Designing a nanobody against a bacterial cyclase

The target is a cyclase from the Terrabacteria group, or possibly one domain of it. Its binding site consists of a helical stretch bearing both charged and hydrophobic side chains, together with nearby loop and strand residues.

Target sequence: MTFMLTRIQVGDYDAWKPMFDKDEPGARGSAKGYRILRSVDNPGEVTLLIEFASVDDAKVGRERLLASGVLDRFADKDLPKIVEEAEAHTY

The binder is a nanobody of 125 residues.

Starting sequence: EVQLVESGGGLVQPGGSLRLSCAASGVTSRIFAGGWFRQAPGKGREFVATHYTEGGSDRTNYADSVKGRFTISRDNAGNSVYLQMNSLRAEDTAVYYCLFIAYDPYDSNNVYKYWGQGTQVTVSS

A model of the two together, with the target as the first chain:
């Protein structure tokens, strides 16, 4: 599985969530799904895992996201990285 | 080392025009986007425009406040980005920063953002 992985301090999650849902950049246009992970001790910090069918699809989504400027309003963030699942296991 | 140099700023009357230029040097990887942001005194940095390549096609994106007045372009190699600013208003007064986004030369799954030092634009009657 291929993911775009992004960490953002969004602050007010409920104020941020509508912007994420709208996806004005079209960054998830070819996405298969996503997970939003919230830090337990800092719930304004989110980690996004956006699944794509391929690295190339993920690169297009990342290009749209970065070029749109929507992330530049957040000072405390990691730039999106494209990663592949090396292992998944259930215990 | 990547270095970005902005030019073309200055003092202009309302309704006037300026053309900003930004040239990147030392880039060893593919630049896929170039753009402009601005910062007025006492305000945060604000998106102005980007020009980017997506699936072999050129795309542009503009802030609503500049649509129809500003035009972004890039040269064929993508190492220079330009902002034509027409019908300038007092509200356009800011330091303008260029931006390039490029793939990491050692890992095409990573990207870097490069910022210029800024050029002052002042629109004053």
């Amino acid at each position: 599985m291929t993911f775009m992985l992004t960490r953002i301090q969004v602050g007010d999650y409920d104020a941020w969530k509508p912007m994420f849902d709208k996806d004005e950049p079209g960054a998830r246009g070819s996405a298969k799904g996503y997970r939003i992970l919230r830090s337990v001790d800092n719930p304004g910090e989110v980690t996004l895992l956006i699944e794509f069918a391929s690295v190339d699809d993920a690169k297009v989504g990342r290009e749209r996201l970065l070029a749109s400027g929507v992330l530049d309003r957040f000072a405390d963030k990691d730039l999106p990285k494209i990663v592949e699942e090396a292992e998944a296991h259930t215990y | 080392e990547v270095q970005l140099v902005e030019s073309g700023g200055g003092l202009v009357q309302p309704g006037g025009s300026l053309r900003l230029s930004c040239a990147a040097s030392g880039v060893t990887s593919r630049i896929f986007a170039g753009g402009w942001f601005r910062q007025a005194p006492g305000k945060g940095r604000e998106f102005v425009a980007t020009h980017y390549t997506e699936g072999g096609s050129d795309r542009t994106n503009y802030a609503d406040s500049v649509k129809g007045r500003f035009t972004i372009s890039r040269d064929n190699a993508g190492n220079s980005v330009y902002l034509q600013m027409n019908s300038l208003r007092a509200e356009d007064t800011a330091v303008y920063y260029c931006l390039f986004i490029a793939y990491d030369p050692y890992d095409s799954n990573n990207v870097y953002k490069y910022w210029g030092q800024g050029t002052q634009v002042t629109v004053s009657s």

Residues are numbered sequentially along each chain, not by an antibody convention. All structures and binding effects described here are computed, and none has been measured.

At the start, the binder's CDR1 and CDR2 loops meet target V60, E63, R64 and A67. Its CDR3 reaches target K59, R62, E63, L66, D72, L79 and I82, while framework residue F37 rests against target G69 and D72.

The first variant combines T53G in CDR2 with S108P and N109D in CDR3, and is predicted to be a large regression from the starting design. Binder T53 only grazes target E63, but S108 hydrogen-bonds to target K59, both S108 and N109 bond through their backbones to target R62, and N109 lies against target I82. The variant cannot be placed reliably on the target. Proline removes a hydroxyl and constrains the backbone, which may disturb these bonds, although no single change can be blamed.

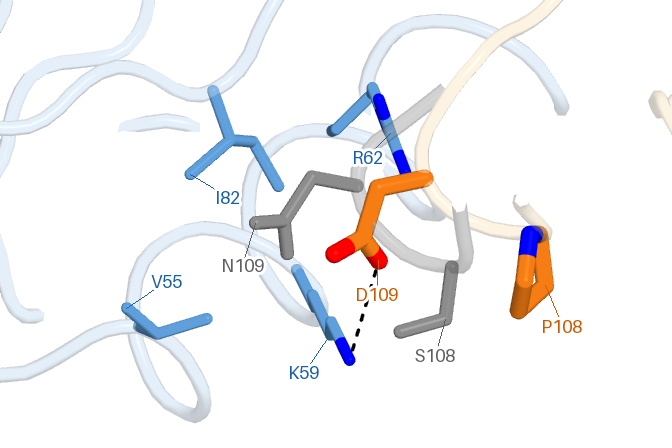
Binder changes N109D and S108P near target K59, R62 and I82, with old side chains in gray, new ones in orange and target residues in blue. Throughout, dashed lines are the polar contacts of just the one model drawn; the text counts only contacts that most of the models share.

For V111I in CDR3, the computed verdict is improved binding. Valine touches target R62 and L66, and isoleucine keeps both while reaching L79. The extra carbon probably fills this largely hydrophobic patch more completely. Binder Y52 also gains contact with target R64, and N109 trades its backbone bond to R62 for another hydrogen bond to that residue. V111I is carried forward.

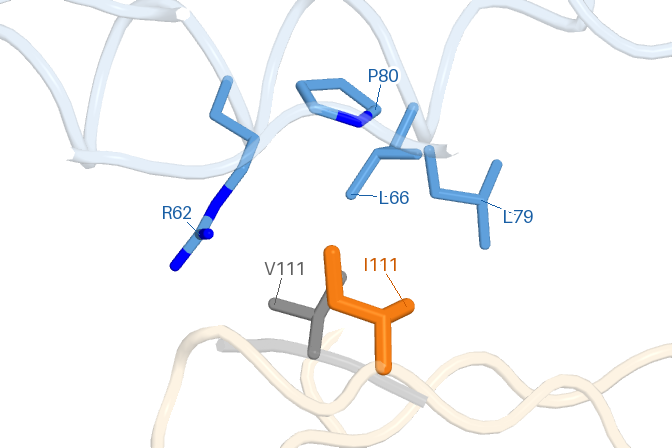
Binder change V111I with target R62, L66, L79 and P80.

Together, T53V and G56S in CDR2 and N109D in CDR3 are expected to make the binder much weaker than the best design so far. Binder T53 and G56 make little or no contact, whereas N109 hydrogen-bonds to target R62 and the I82 backbone and rests against K81 and I82. No dependable binding position emerges. Aspartate cannot donate a hydrogen bond as asparagine's amide does, a possible explanation, but N109D is again accompanied by other changes.

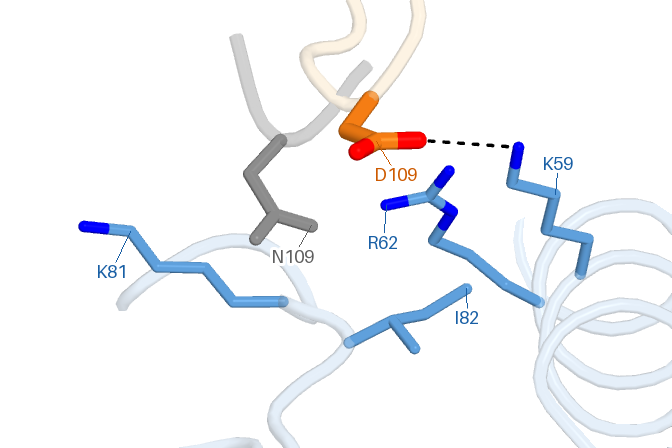
Binder change N109D with target K59, R62, K81 and I82.

With N110P in CDR3, the target is predicted to be engaged far less well. Binder N110 has no lasting contact with the target, yet the proline variant lacks a credible placement. The contacts do not explain the loss.

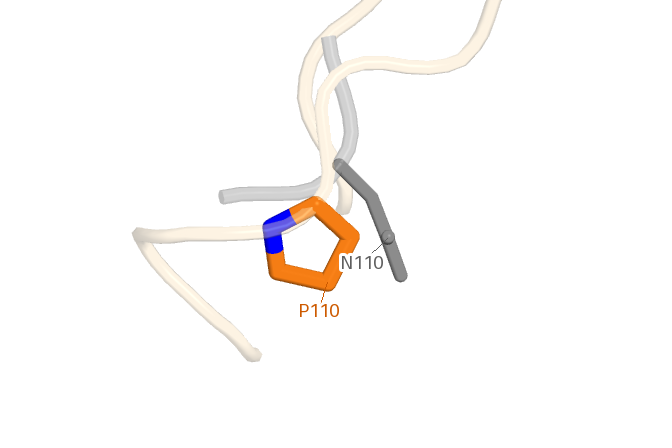
Binder change N110P, with no target residue close enough to be drawn.

With S57D in CDR2, predicted binding stays about level. Neither serine nor aspartate touches the target consistently, so the added charge apparently has little to act on. Serine is retained.

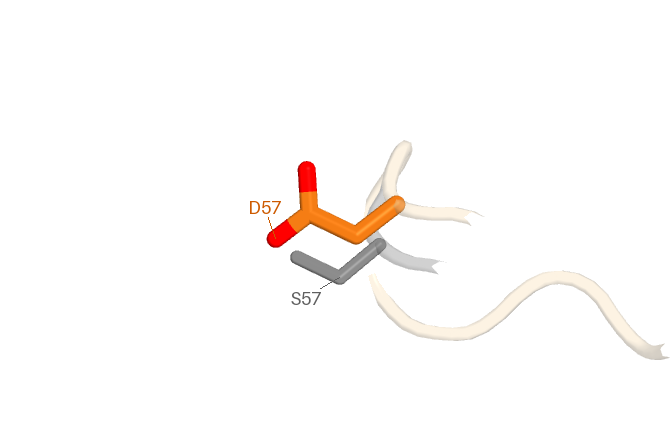
Binder change S57D, with no target residue near enough to show.

F32Y in CDR1 is modelled as a large step back from the best design so far. Phenylalanine lies against target E63 and L66, while the tyrosine variant finds no convincing fit. The only addition is a hydroxyl, so the space beside L66 may be too tight or too nonpolar for it.

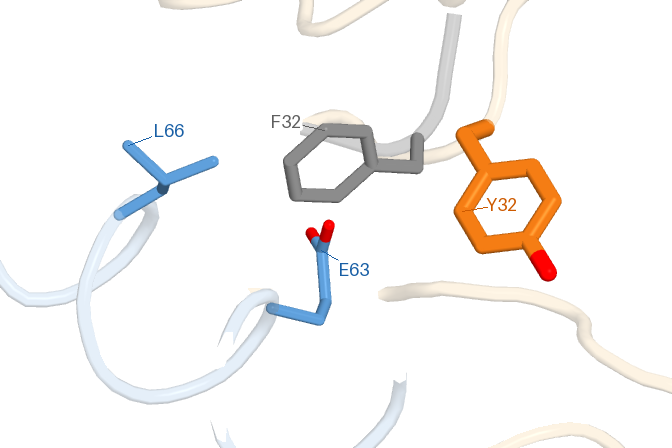
Binder change F32Y with target E63 and L66.

The prediction for Y52T in CDR2 is greatly worsened binding. The tyrosine covers target E63, R64 and A67, but threonine merely brushes E63 and A67. Binder I111 also loses target R62 and L79, and new contacts from binder R59 to target R64 and the P25 backbone do not compensate. A short side chain seems unable to replace the ring's broad surface.

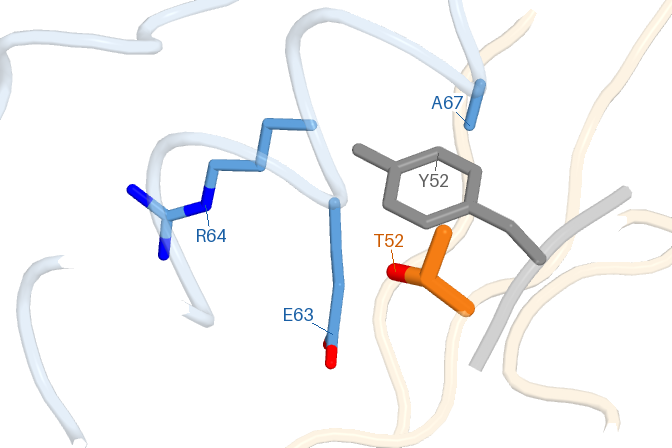
Binder change Y52T with target E63, R64 and A67.

Three CDR3 changes, Y106D, N110P and K113M, together make the binder stronger in prediction than the best design so far. Positions 106 and 110 have no sustained target contact before or after. Binder K113 gives up a salt bridge to target D72, the methionine settles against target L79, and framework R45 now pairs with D72. This plausibly gives both the leucine and the acid a suitable partner, though credit cannot be divided among the changes. N110P, so damaging alone, is tolerated in this company. All three are carried forward.

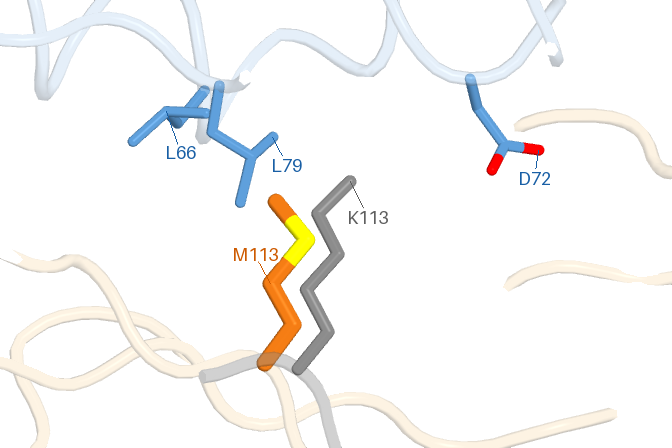
Binder change K113M with target L66, D72 and L79.

With T50I in CDR2 and I101A and I111F in CDR3, the target is expected to be held much more weakly. Binder T50 hydrogen-bonds to the backbone of target A67, I101 touches L66, and I111 touches R62 and L66. The variant has no trustworthy bound arrangement. Losing the hydroxyl, opening a gap beside L66 and crowding it with a ring could each contribute.

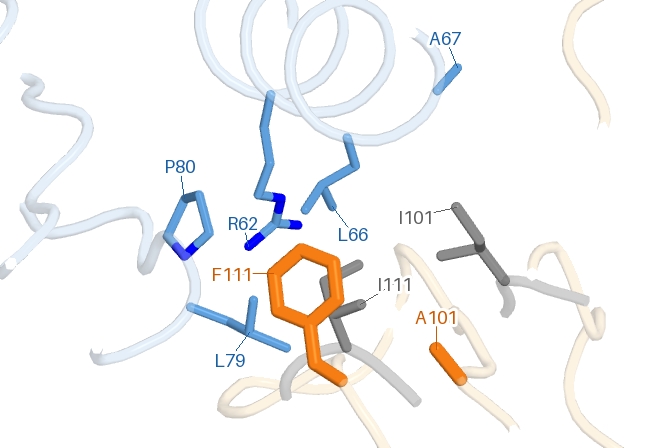
Binder changes I111F and I101A with target R62, L66, A67, L79 and P80.

When F32R, E54M and N109V are made together, one in each CDR, computed binding hardly moves. Binder R32 replaces packing on target E63 and L66 with a salt bridge to E63. M54 touches A67, whereas the glutamate touched V60 and formed a salt bridge with R64. V109 just reaches R62, without asparagine's hydrogen bonds. The binder also shifts: F37 moves to target R73, F74 and A75, while R45 loses D72 and F47 loses S68. New contacts may offset old ones in this different arrangement, and the changes are not kept.

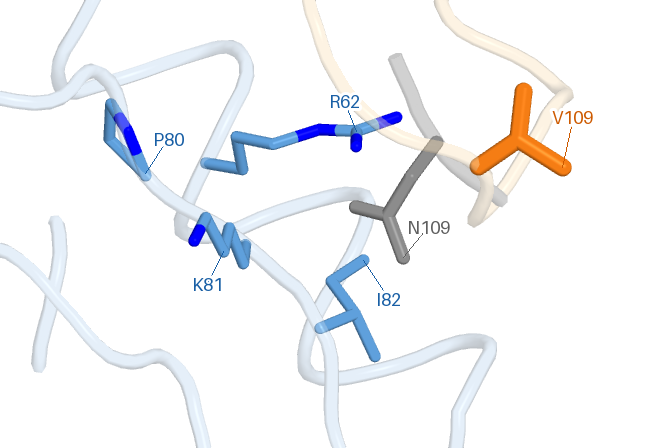
Binder change N109V with target R62, P80, K81 and I82.

Y103N in CDR3 is a predicted regression from the best design so far. The tyrosine touches target E63 only lightly, asparagine makes no steady contact, and binder F32 loses target L66. The ring may therefore help by supporting its neighbors.

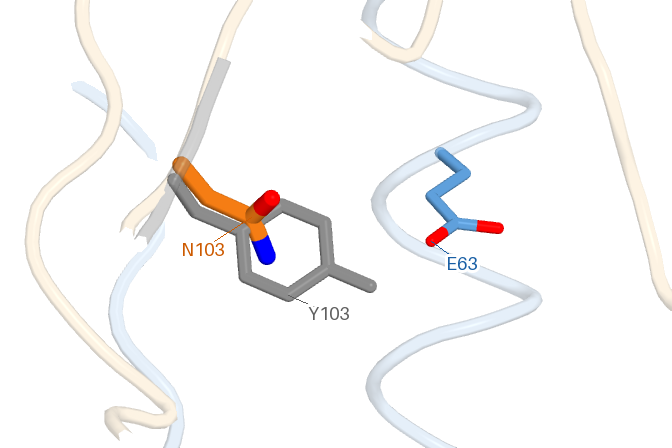
Binder change Y103N with target E63.

For E54Y in CDR2, the modelled verdict is much poorer binding. Tyrosine preserves contact with target V60 and R64, but a hydrogen bond replaces the salt bridge to R64. Binder R59 now lies close to that same arginine. In this arrangement, the acid probably offsets two positive charges that otherwise repel.

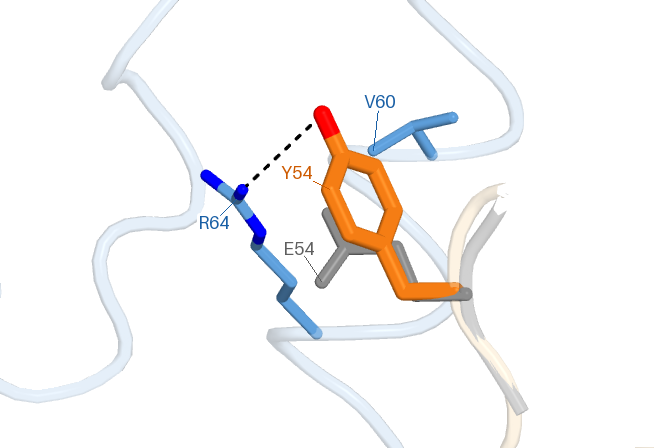
Binder change E54Y with target V60 and R64.

Y52F in CDR2 is expected to leave the binder weaker than the best design so far. Tyrosine rests on target R64 and A67, whereas phenylalanine rests on L66 and A67 as the binder shifts. Binder F32 loses target E63 and L66, and F37 moves from D72 to R73, F74 and A75. The hydroxyl may help position the ring, although no hydrogen bond from it is evident.

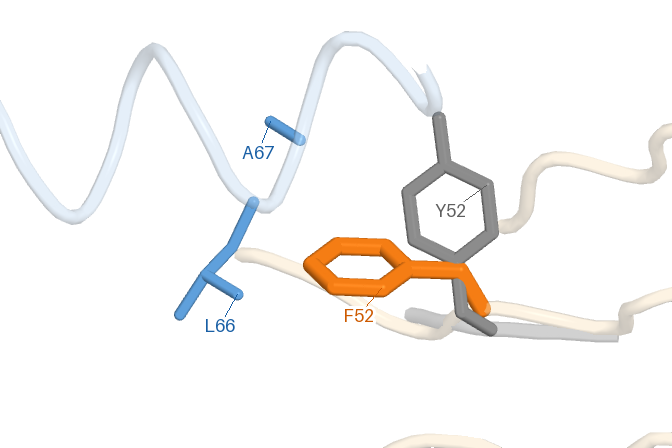
Binder change Y52F with target L66 and A67, the old binder superimposed on the new pose.

With F32R alone, the target is engaged far less well in the prediction. Arginine again forms a salt bridge with target E63 in place of the ring's packing on E63 and L66. The binder shifts, with F37 losing target D72, F47 losing G69, and T50 losing its bond to the A67 backbone. One charge pair apparently cannot replace the seating that phenylalanine provides, and the earlier level result seems to depend on the accompanying changes.

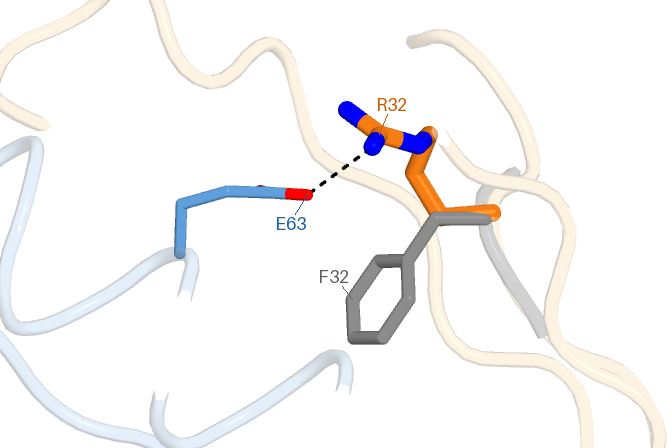
Binder change F32R with target E63, the old binder overlaid on the new pose.

With N109W in CDR3, predicted binding goes down. Tryptophan lies against target L79 and K81, and binder Y103 gains contact with E63, but asparagine's hydrogen bonds to R62 and the I82 backbone disappear. These polar links appear to be worth more here than added bulk.

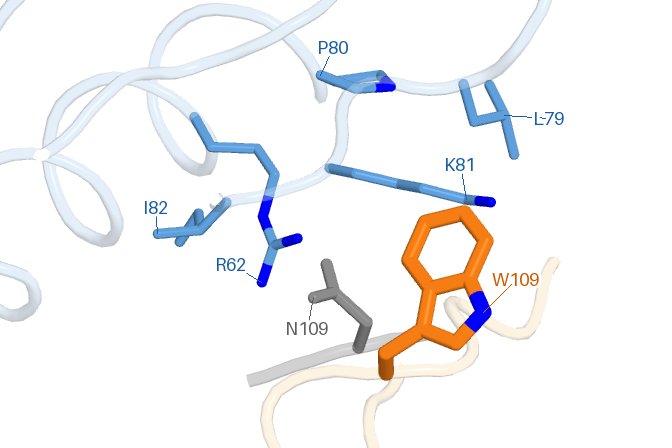
Binder change N109W with target R62, L79, P80, K81 and I82.

G55L in CDR2 is a large predicted improvement on the best design so far. Glycine has no regular target contact, and leucine only skims target V60. Elsewhere, binder R30 gains a salt bridge with target E63, Y103 packs against E63, and N109 against I82. The leucine's own contact seems too small to explain the gain, so it may act by settling the loop and its neighbors. G55L is kept.

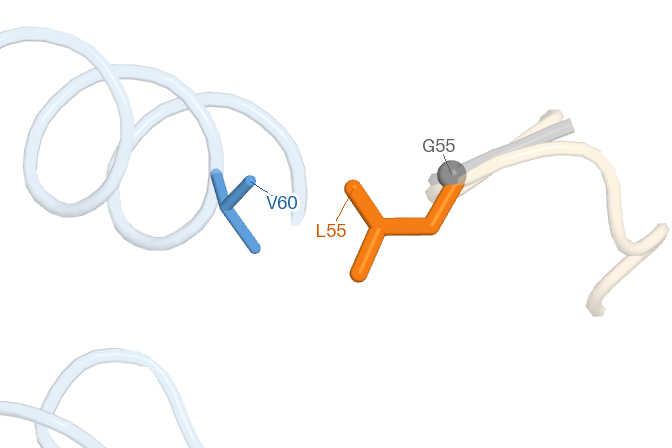
Binder change G55L with target V60.

The best design overall carries G55L, Y106D, N110P, V111I and K113M. It is predicted to bind far better than the starting design, and its modelled interface is confident.

Final sequence: EVQLVESGGGLVQPGGSLRLSCAASGVTSRIFAGGWFRQAPGKGREFVATHYTELGSDRTNYADSVKGRFTISRDNAGNSVYLQMNSLRAEDTAVYYCLFIAYDPDDSNPIYMYWGQGTQVTVSS

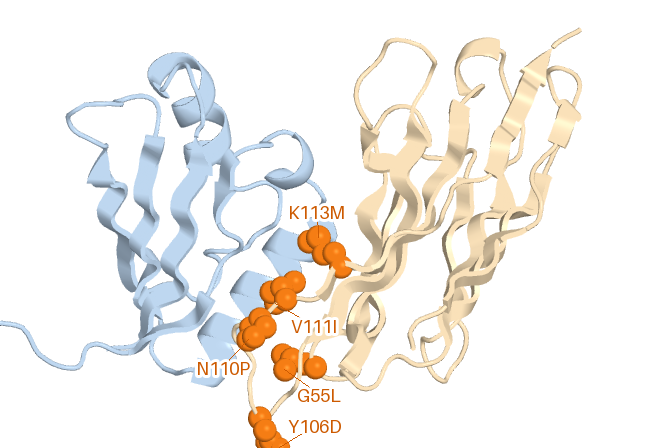
The final complex, with the target in pale blue, the binder in pale orange and side chains that differ from the start as orange spheres.

Against this target, the predictions favor hydrophobic cover for L66 and L79, supplied by binder F32, I101, I111 and M113. Along the helix, they favor tyrosines at binder positions 52 and 103, with leucine at 55 near target V60. The target's charges find complementary partners: binder E54 for R64, R30 for E63 and R45 for D72. Small polar side chains complete the interface, with binder T50 and N61 bonding to the A67 backbone, S108 and N109 to R62, and N109 also to the I82 backbone.

The predictions discourage replacing binder F32 with tyrosine or arginine alone, trimming either tyrosine, or exchanging E54 or N109 for a large aromatic residue. They also favor judging each change in its context, since N110P and F32R fare very differently alone and in combination.